# Varying a minibinder against the cystatin-like protease inhibitor EPIC2B

The target was EPIC2B, a cystatin-like cysteine protease inhibitor from Peronosporaceae.

Target sequence: MSFLRPTLALLAVTALVTTSAQLNGYSKKEVTPEDTELLQKAQSNVSAYNSDVTSRICYLKVDSLETQVVSGENYKFHVSGCSVNSDKELGGCANQNCESSKYDIVIYSQSWTNTLKVTSITPAN

Starting minibinder: SKQMTIMIIQQMLAVGIQLLKQMEKEQEEAEAEAAAKEGGEGKESEEEKMDRPIRQILINRVEAILLYLTTLLDYVEAQ

Predicted starting complex, target first:
């Protein structure tokens, strides 16, 4: 059972589908375990935050995800989460009973350069 | 035109990113299966043994292409 043939066929189909996607905007994406791992890795690590990102939240659940291709990828996670007072509380919420609000978390990722940055955390509706 | 060039490079990035994600997912699954078989759940075929290092070489080449495209896009946008 050769793995290379399914990969090449999948690439061809993926290329045809993605060529019709919007190139300069966000597109909806199904949330995968890999996406939630990326979110946890970036959002729980204050060292990954740009200096102008001052919001501190924990997330309870990811409601949806959009991605945008730039010179890497912007991931916009639409989460339900809570404000926190400590960098130690970032990431998934330890207190599941906190009063939740909606937030948008934007993470820039460029895996081929090991770049992962939290560029924005803003309240959402 | 500059806008058309940017759009083409971004489309190549989009394809390359999806390819990289798919190849990395398949590599992680193959490594997990190989670890399970080392623990006594059967034997890995010779084809499976060869596929993992070959896929890693291809992943590395796709990463190099993405680095080049990233650099090219930055240059074009600066013009």

Every structure and every effect on binding described here was computed rather than measured.

## Design 1: p.Thr70Phe

Thr70, in the binder's second helix, formed a hydrogen bond with Trp112 in a target loop. The p.Thr70Phe variant was dropped, as it was predicted to bind far worse than the starting sequence, which remained the parent. It could not be placed reliably on the target, so its contacts were unknown. Phenylalanine lacks the hydroxyl, and its ring was probably too large for the site.

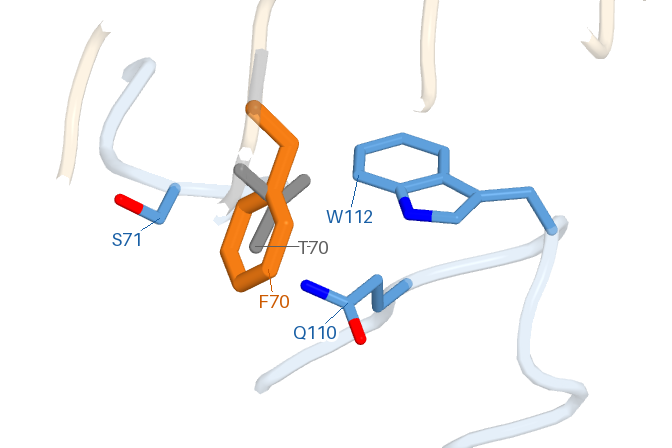
The p.Thr70Phe substitution, with the old side chain in gray, the new one in orange, and target Ser71, Gln110 and Trp112 in blue. The close-ups each come from a single predicted structure, whose polar contacts are dashed; the text goes by what most predictions agree on, which may be fewer bonds.

## Design 2: p.Asp74Gln

One helical turn along, binder Asp74 grazed the target's loop residue Ser71. For p.Asp74Gln, predicted affinity fell sharply relative to the parent. No dependable complex emerged, and so light a contact hardly explained the loss, although a short, charged side chain may have suited this loop better than a longer, neutral one.

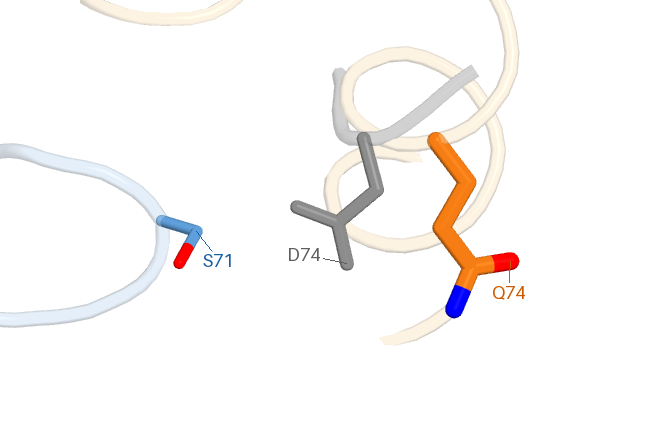
The p.Asp74Gln variant laid onto the parent's pose, beside target Ser71.

## Design 3: p.Leu13Tyr

Leu13, in the binder's first helix, rested against target Ser71. The model estimated that p.Leu13Tyr greatly diminished binding. The variant's position was uncertain, but a rigid phenol ring plausibly needed more room than the loop allowed.

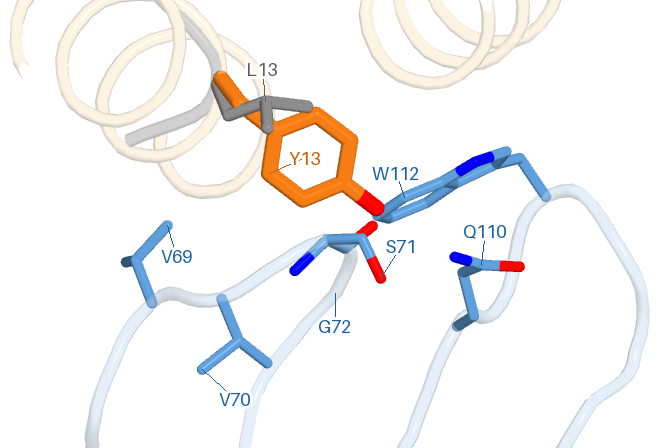
The p.Leu13Tyr variant laid onto the parent's pose, with target Val69 to Gly72, Gln110 and Trp112.

## Design 4: p.Arg55Ile

Binder Arg55, in the second helix, lay against Phe3 in the helix near the target's N terminus. The short version for p.Arg55Ile: predicted binding was worse. Its new contacts could not be assigned. Arginine can stretch along an aromatic ring, and the shorter, branched isoleucine may have lacked that reach.

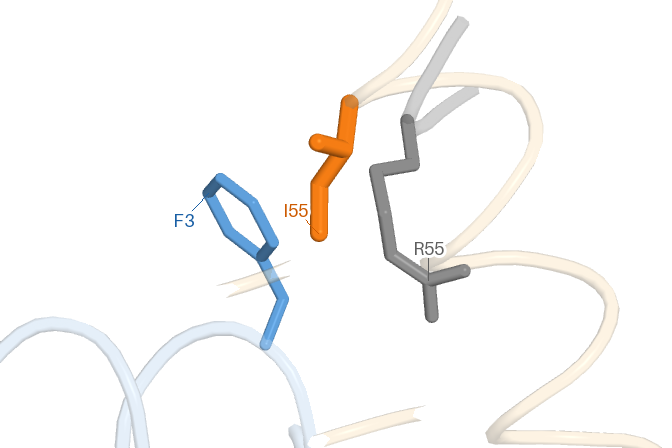
The p.Arg55Ile substitution beside target Phe3.

## Design 5: p.Gln10Val

Gln10, in the binder's first helix, made only glancing contact with target Leu23, Val69 and Val70. Here p.Gln10Val lowered predicted binding and left the binder's placement in doubt. Hydrophobic neighbors did not guarantee that a hydrophobic residue would help. Valine was perhaps too short to reach them, and branching next to the backbone makes it less suited to a helix.

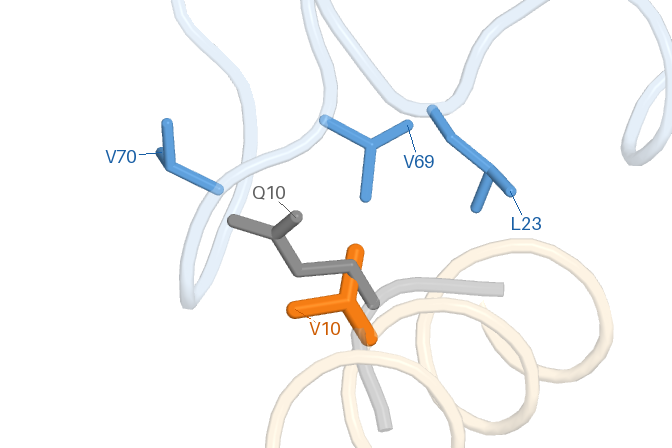
The p.Gln10Val substitution with target Leu23, Val69 and Val70.

## Design 6: p.Lys21Gly

From the first helix, binder Lys21 formed a salt bridge with Glu73 and a hydrogen bond with Tyr75, both on a target strand. The p.Lys21Gly variant was set aside, with weaker binding expected. Although no trustworthy arrangement was found, glycine has no side chain to make either interaction, and its flexibility may also have loosened the helix.

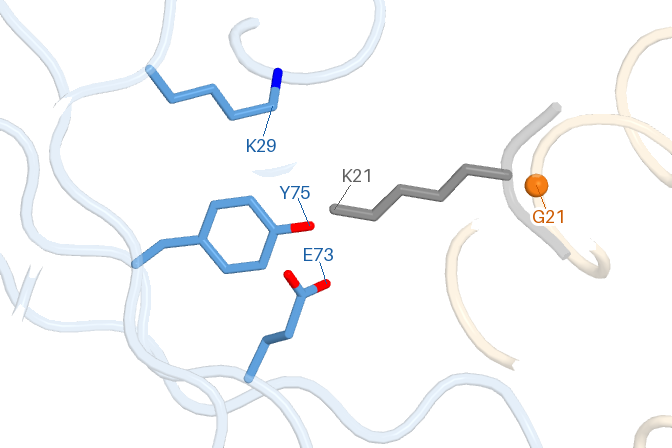
The p.Lys21Gly substitution with target Lys29, Glu73 and Tyr75.

## Design 7: p.Val15Ile

Binder Val15, in the first helix, sat against Ala15 in a target helix. For p.Val15Ile, computed affinity stayed about level, and the parent was retained. Isoleucine leaned on target Leu16 instead, while the hydrogen bond between binder Glu26 and target Thr7 disappeared. The extra carbon seemed to shift the hydrophobic contact without any net benefit.

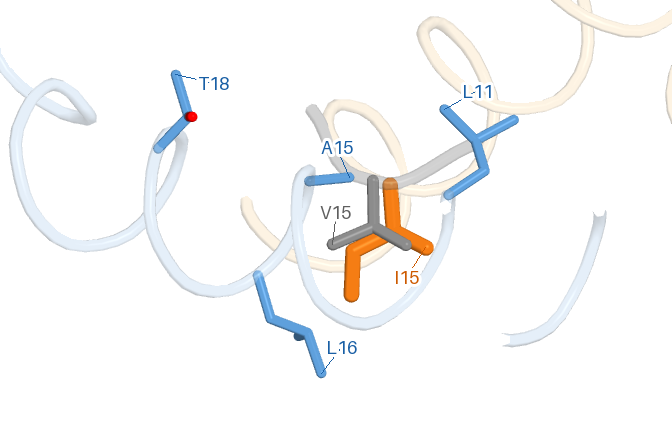
The p.Val15Ile substitution with target Leu11, Ala15, Leu16 and Thr18.

## Design 8: p.Thr70Ile

This substitution exchanged the hydroxyl of binder Thr70, the hydrogen-bond partner of target Trp112, for an ethyl group. By the model's estimate, p.Thr70Ile diminished binding severely. No convincing complex was obtained. Because isoleucine keeps threonine's branching, the added bulk or the missing hydroxyl was the likelier cause.

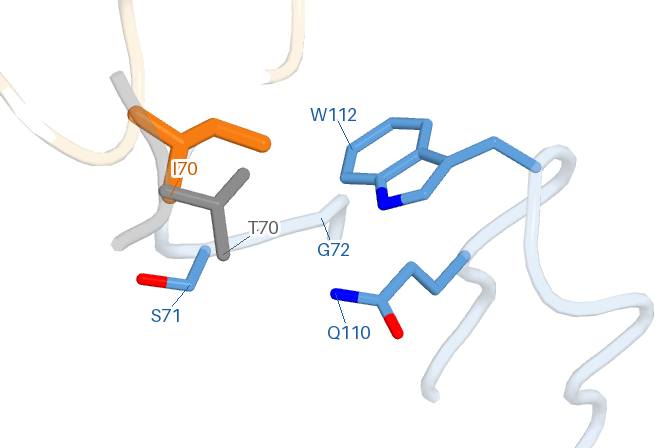
The p.Thr70Ile substitution with target Ser71, Gly72, Gln110 and Trp112.

## Design 9: p.Gln10Lys

Lysine replaced binder Gln10, which skimmed target Leu23, Val69 and Val70. In short, p.Gln10Lys was predicted to bind better, and it became the parent. Lys10 lightly touched target Leu23, Asn24 and Val69, and elsewhere binder Asp74 gained a hydrogen bond to target Ser71. The lysine's own contacts explained little, so the benefit may have come from a small adjustment in how the binder sat.

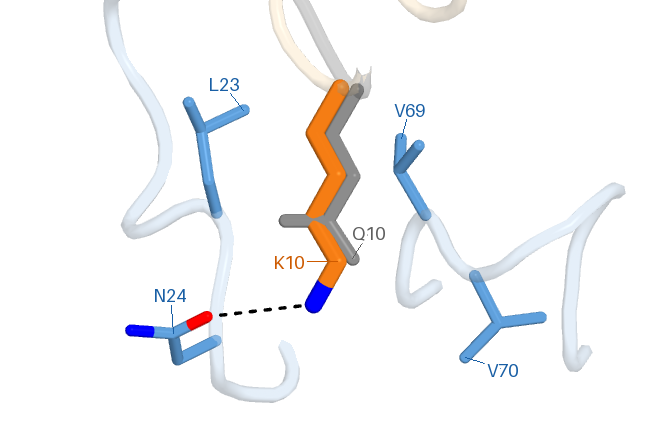
The p.Gln10Lys substitution with target Leu23, Asn24, Val69 and Val70.

## Design 10: p.Thr70Gln

In the new parent, binder Thr70 pressed against target Ser71 and hydrogen-bonded to Trp112. Here p.Thr70Gln lowered modelled binding drastically, with no reliable structure to inspect. Glutamine can form hydrogen bonds too, which suggested that polarity could not make up for excess length.

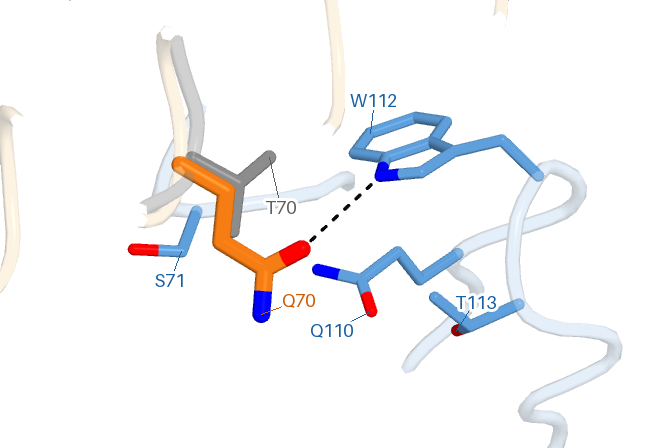
The p.Thr70Gln substitution with target Ser71, Gln110, Trp112 and Thr113.

## Design 11: p.Lys10His

Binder Lys10 lay just within reach of target Leu23, Asn24 and Val69. The p.Lys10His variant was discarded, with much poorer binding predicted. Its contacts remained unresolved. A shorter, mostly uncharged ring was possibly a poor substitute for a flexible chain that could carry its polar tip toward solvent.

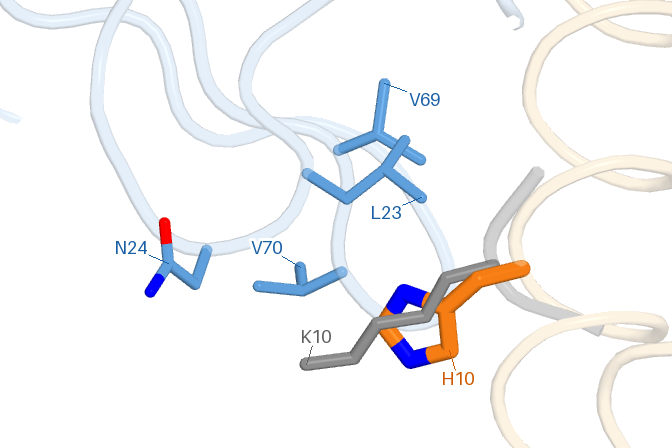
The p.Lys10His substitution with target Leu23, Asn24, Val69 and Val70.

## Design 12: p.Glu24Asn

Glu24, in the binder's first helix, only brushed the target's loop residue Ser111. For p.Glu24Asn, expected affinity fell far below the parent's. The variant found no clear position, and the faint original contact did not account for this. Loss of charge or asparagine's weaker preference for helices might have contributed.

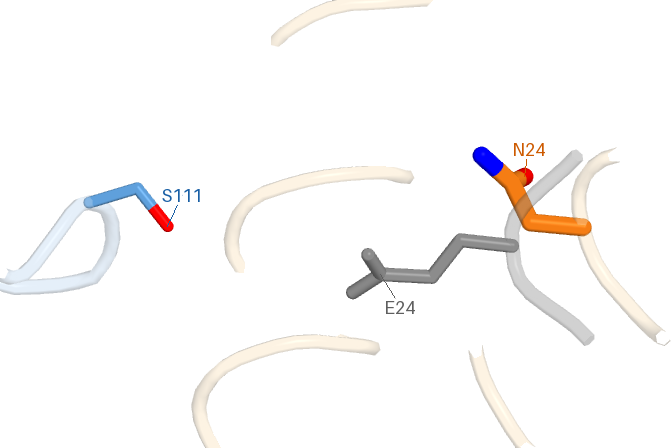
The p.Glu24Asn substitution beside target Ser111.

## Design 13: p.Leu66Arg

Binder Leu66, in the second helix, lay against target Trp112. The calculation indicated that p.Leu66Arg strongly diminished binding, and it gave no credible bound arrangement. Arginine can stack on tryptophan, but here its length or charge was presumably hard to accommodate.

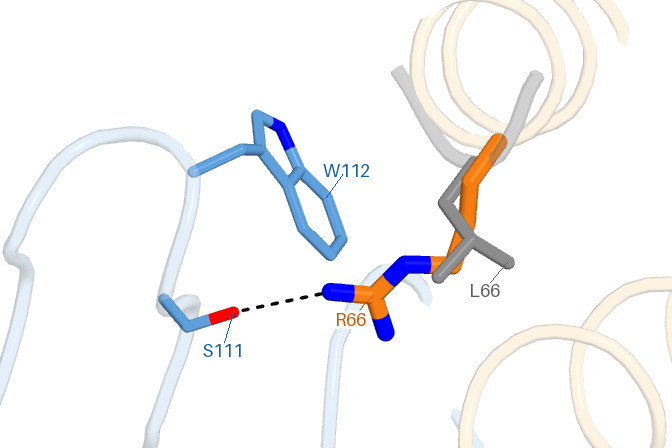
The p.Leu66Arg substitution with target Ser111 and Trp112.

## Design 14: p.Leu66Asn

Asparagine next took the place of binder Leu66 beside target Trp112. The forecast for p.Leu66Asn was better binding, so it joined Lys10 in the parent. Asn66 kept the contact with the tryptophan, while binder Leu13 gained packing against target Ser71 and Trp112. A more compact residue at position 66 may have let both target loops settle against the first helix.

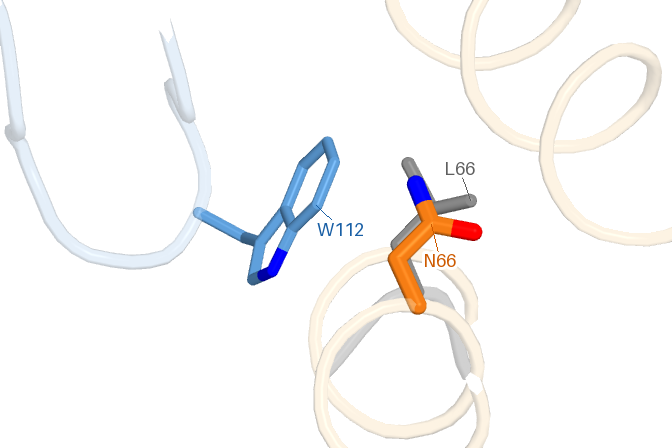
The p.Leu66Asn substitution beside target Trp112.

## Design 15: p.Thr70Leu

Binder Thr70 now nestled against target Ser71 and Trp112, without its earlier hydrogen bond. Here p.Thr70Leu lowered computed binding steeply. The complex could not be modelled with confidence, but since this parent had no such bond to lose, crowding was a reasonable explanation.

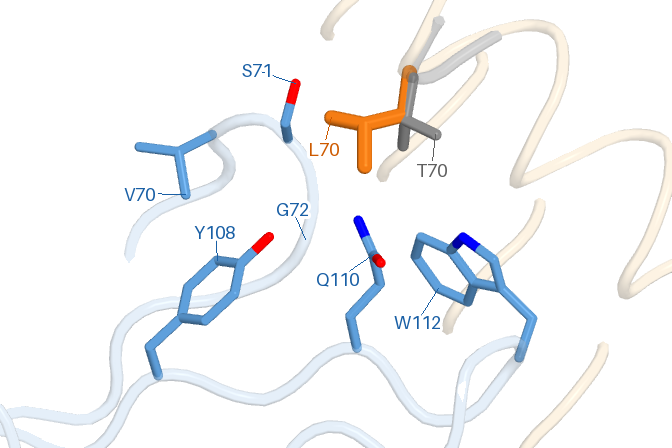
The p.Thr70Leu variant laid onto the parent's pose, with target Val70 to Gly72, Tyr108, Gln110 and Trp112.

## Design 16: p.Lys10Leu

Binder Lys10 retained slight contact with target Leu23 and Val69. The p.Lys10Leu variant was rejected, being predicted to bind far more weakly. With its placement unsettled, contacts offered no explanation. Taken with valine and histidine, leucine suggested that this position preferred a long, flexible side chain with a polar end.

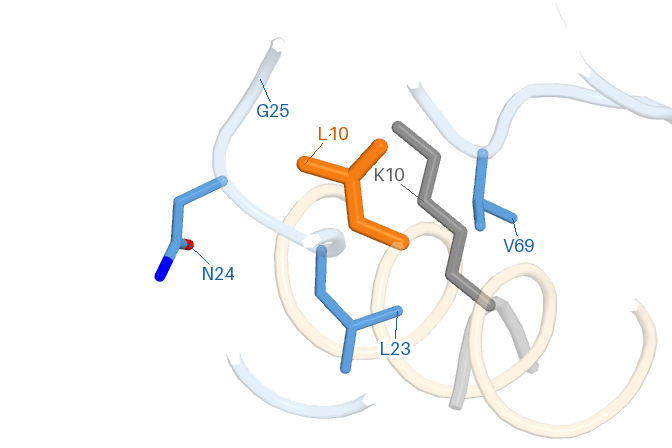
The p.Lys10Leu variant laid onto the parent's pose, with target Leu23, Asn24, Gly25 and Val69.

## Design 17: p.Leu13Asp

Binder Leu13 was tucked among target Val69, Ser71 and Trp112. For p.Leu13Asp, predicted affinity plunged relative to the parent. No firm structure resulted. Aspartate probably gave up hydrophobic packing while putting a charge where little water could reach it.

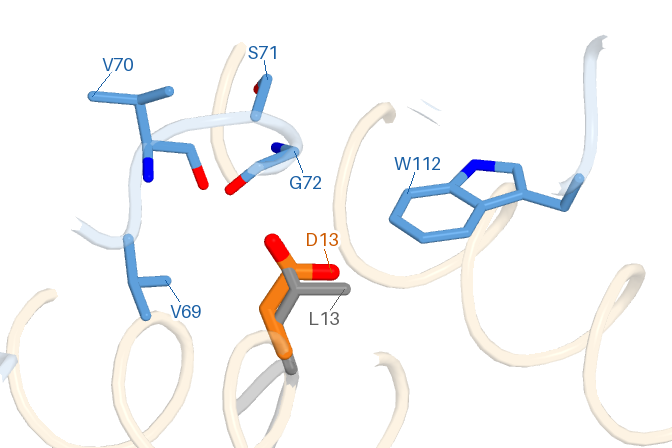
The p.Leu13Asp variant laid onto the parent's pose, with target Val69 to Gly72 and Trp112.

## Design 18: p.Thr70Ser

This substitution removed a methyl group from binder Thr70, which abutted target Ser71 and Trp112. The prediction for p.Thr70Ser was far better binding, and it was carried forward with Lys10 and Asn66.

Ser70 kept the packing against both target residues and restored the hydrogen bond to Trp112. Binder Ile17 also gained contact with target Gly72, as did binder Ile54 with target Met1. Trimming the side chain while keeping its hydroxyl apparently allowed a closer fit, consistent with the losses predicted for every larger residue tried here.

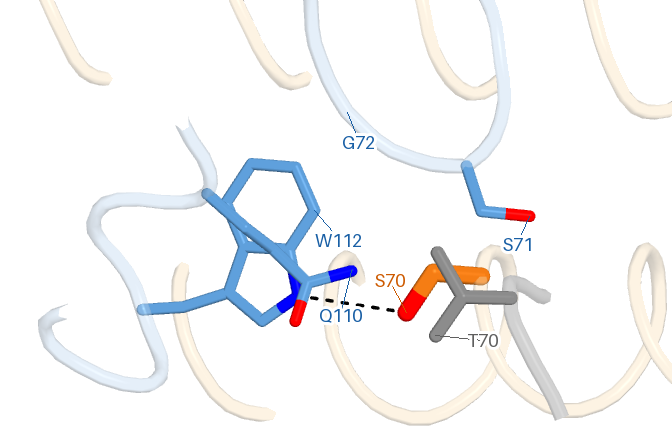
The p.Thr70Ser substitution with target Ser71, Gly72, Gln110 and Trp112.

## Design 19: p.Glu63Lys

Glu63, in the binder's second helix, flanked target Trp112. Here p.Glu63Lys kept predicted binding roughly steady and was not adopted. Lys63 still lay against the tryptophan, although binder Val15 lost its contact with target Ala15, and binder Ile54 its contact with target Met1. Tolerance of the reversed charge suggested that the side chain's hydrocarbon stem mattered more than its tip.

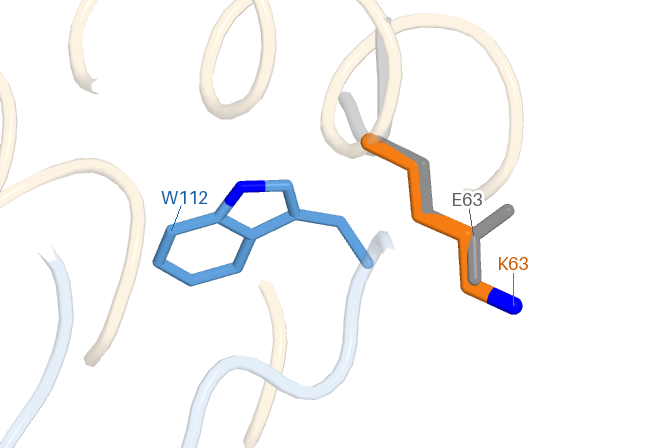
The p.Glu63Lys substitution beside target Trp112.

## The best design: p.Gln10Lys/p.Leu66Asn/p.Thr70Ser

The top-ranked design was p.Gln10Lys/p.Leu66Asn/p.Thr70Ser. It was predicted to bind far better than the starting minibinder, and its interface was modelled with confidence.

Final sequence: SKQMTIMIIKQMLAVGIQLLKQMEKEQEEAEAEAAAKEGGEGKESEEEKMDRPIRQILINRVEAINLYLSTLLDYVEAQ

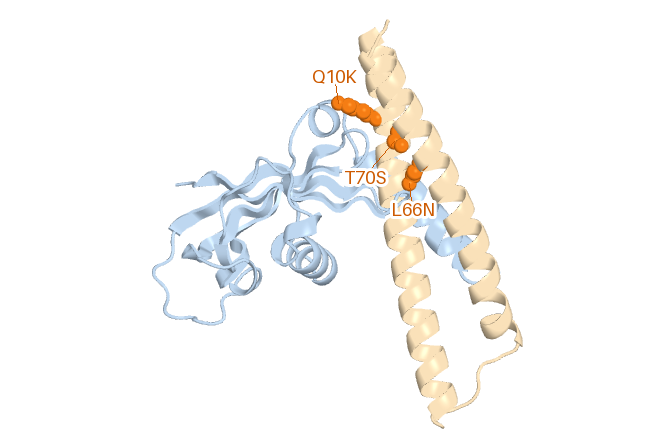
The whole final complex, with the target in pale blue, the binder in pale orange, and the side chains changed by p.Gln10Lys/p.Leu66Asn/p.Thr70Ser as orange spheres.

## What the predictions favored in an EPIC2B binder

The predictions favored a close fit around the target loops bearing Ser71 and Trp112. Binder Leu13, Ile17, Glu63, Asn66, Leu67 and Ser70 surrounded the tryptophan. Binder position 70 did best with a small hydroxyl side chain, position 66 with compact asparagine, and position 13 with a medium-sized hydrophobic residue.

Around this center, the favored polar contacts linked binder Lys21 to target Glu73 and Tyr75, and binder Asp74 to target Ser71. Binder Val15, Leu19, Ile54 and Leu58 supplied hydrophobic contacts to the target's N-terminal region. Lysine was the preferred residue at binder position 10, and binder Glu24 and Arg55 were worth retaining, though neither was prominent in the final interface. Isoleucine at binder position 15 and lysine at 63 were tolerated without benefit.

The binder changes to avoid, according to the predictions, were residues larger than threonine at 70, tyrosine or aspartate at 13, arginine at 66, glutamine at 74, glycine at 21, and branched or ring-bearing side chains at 10.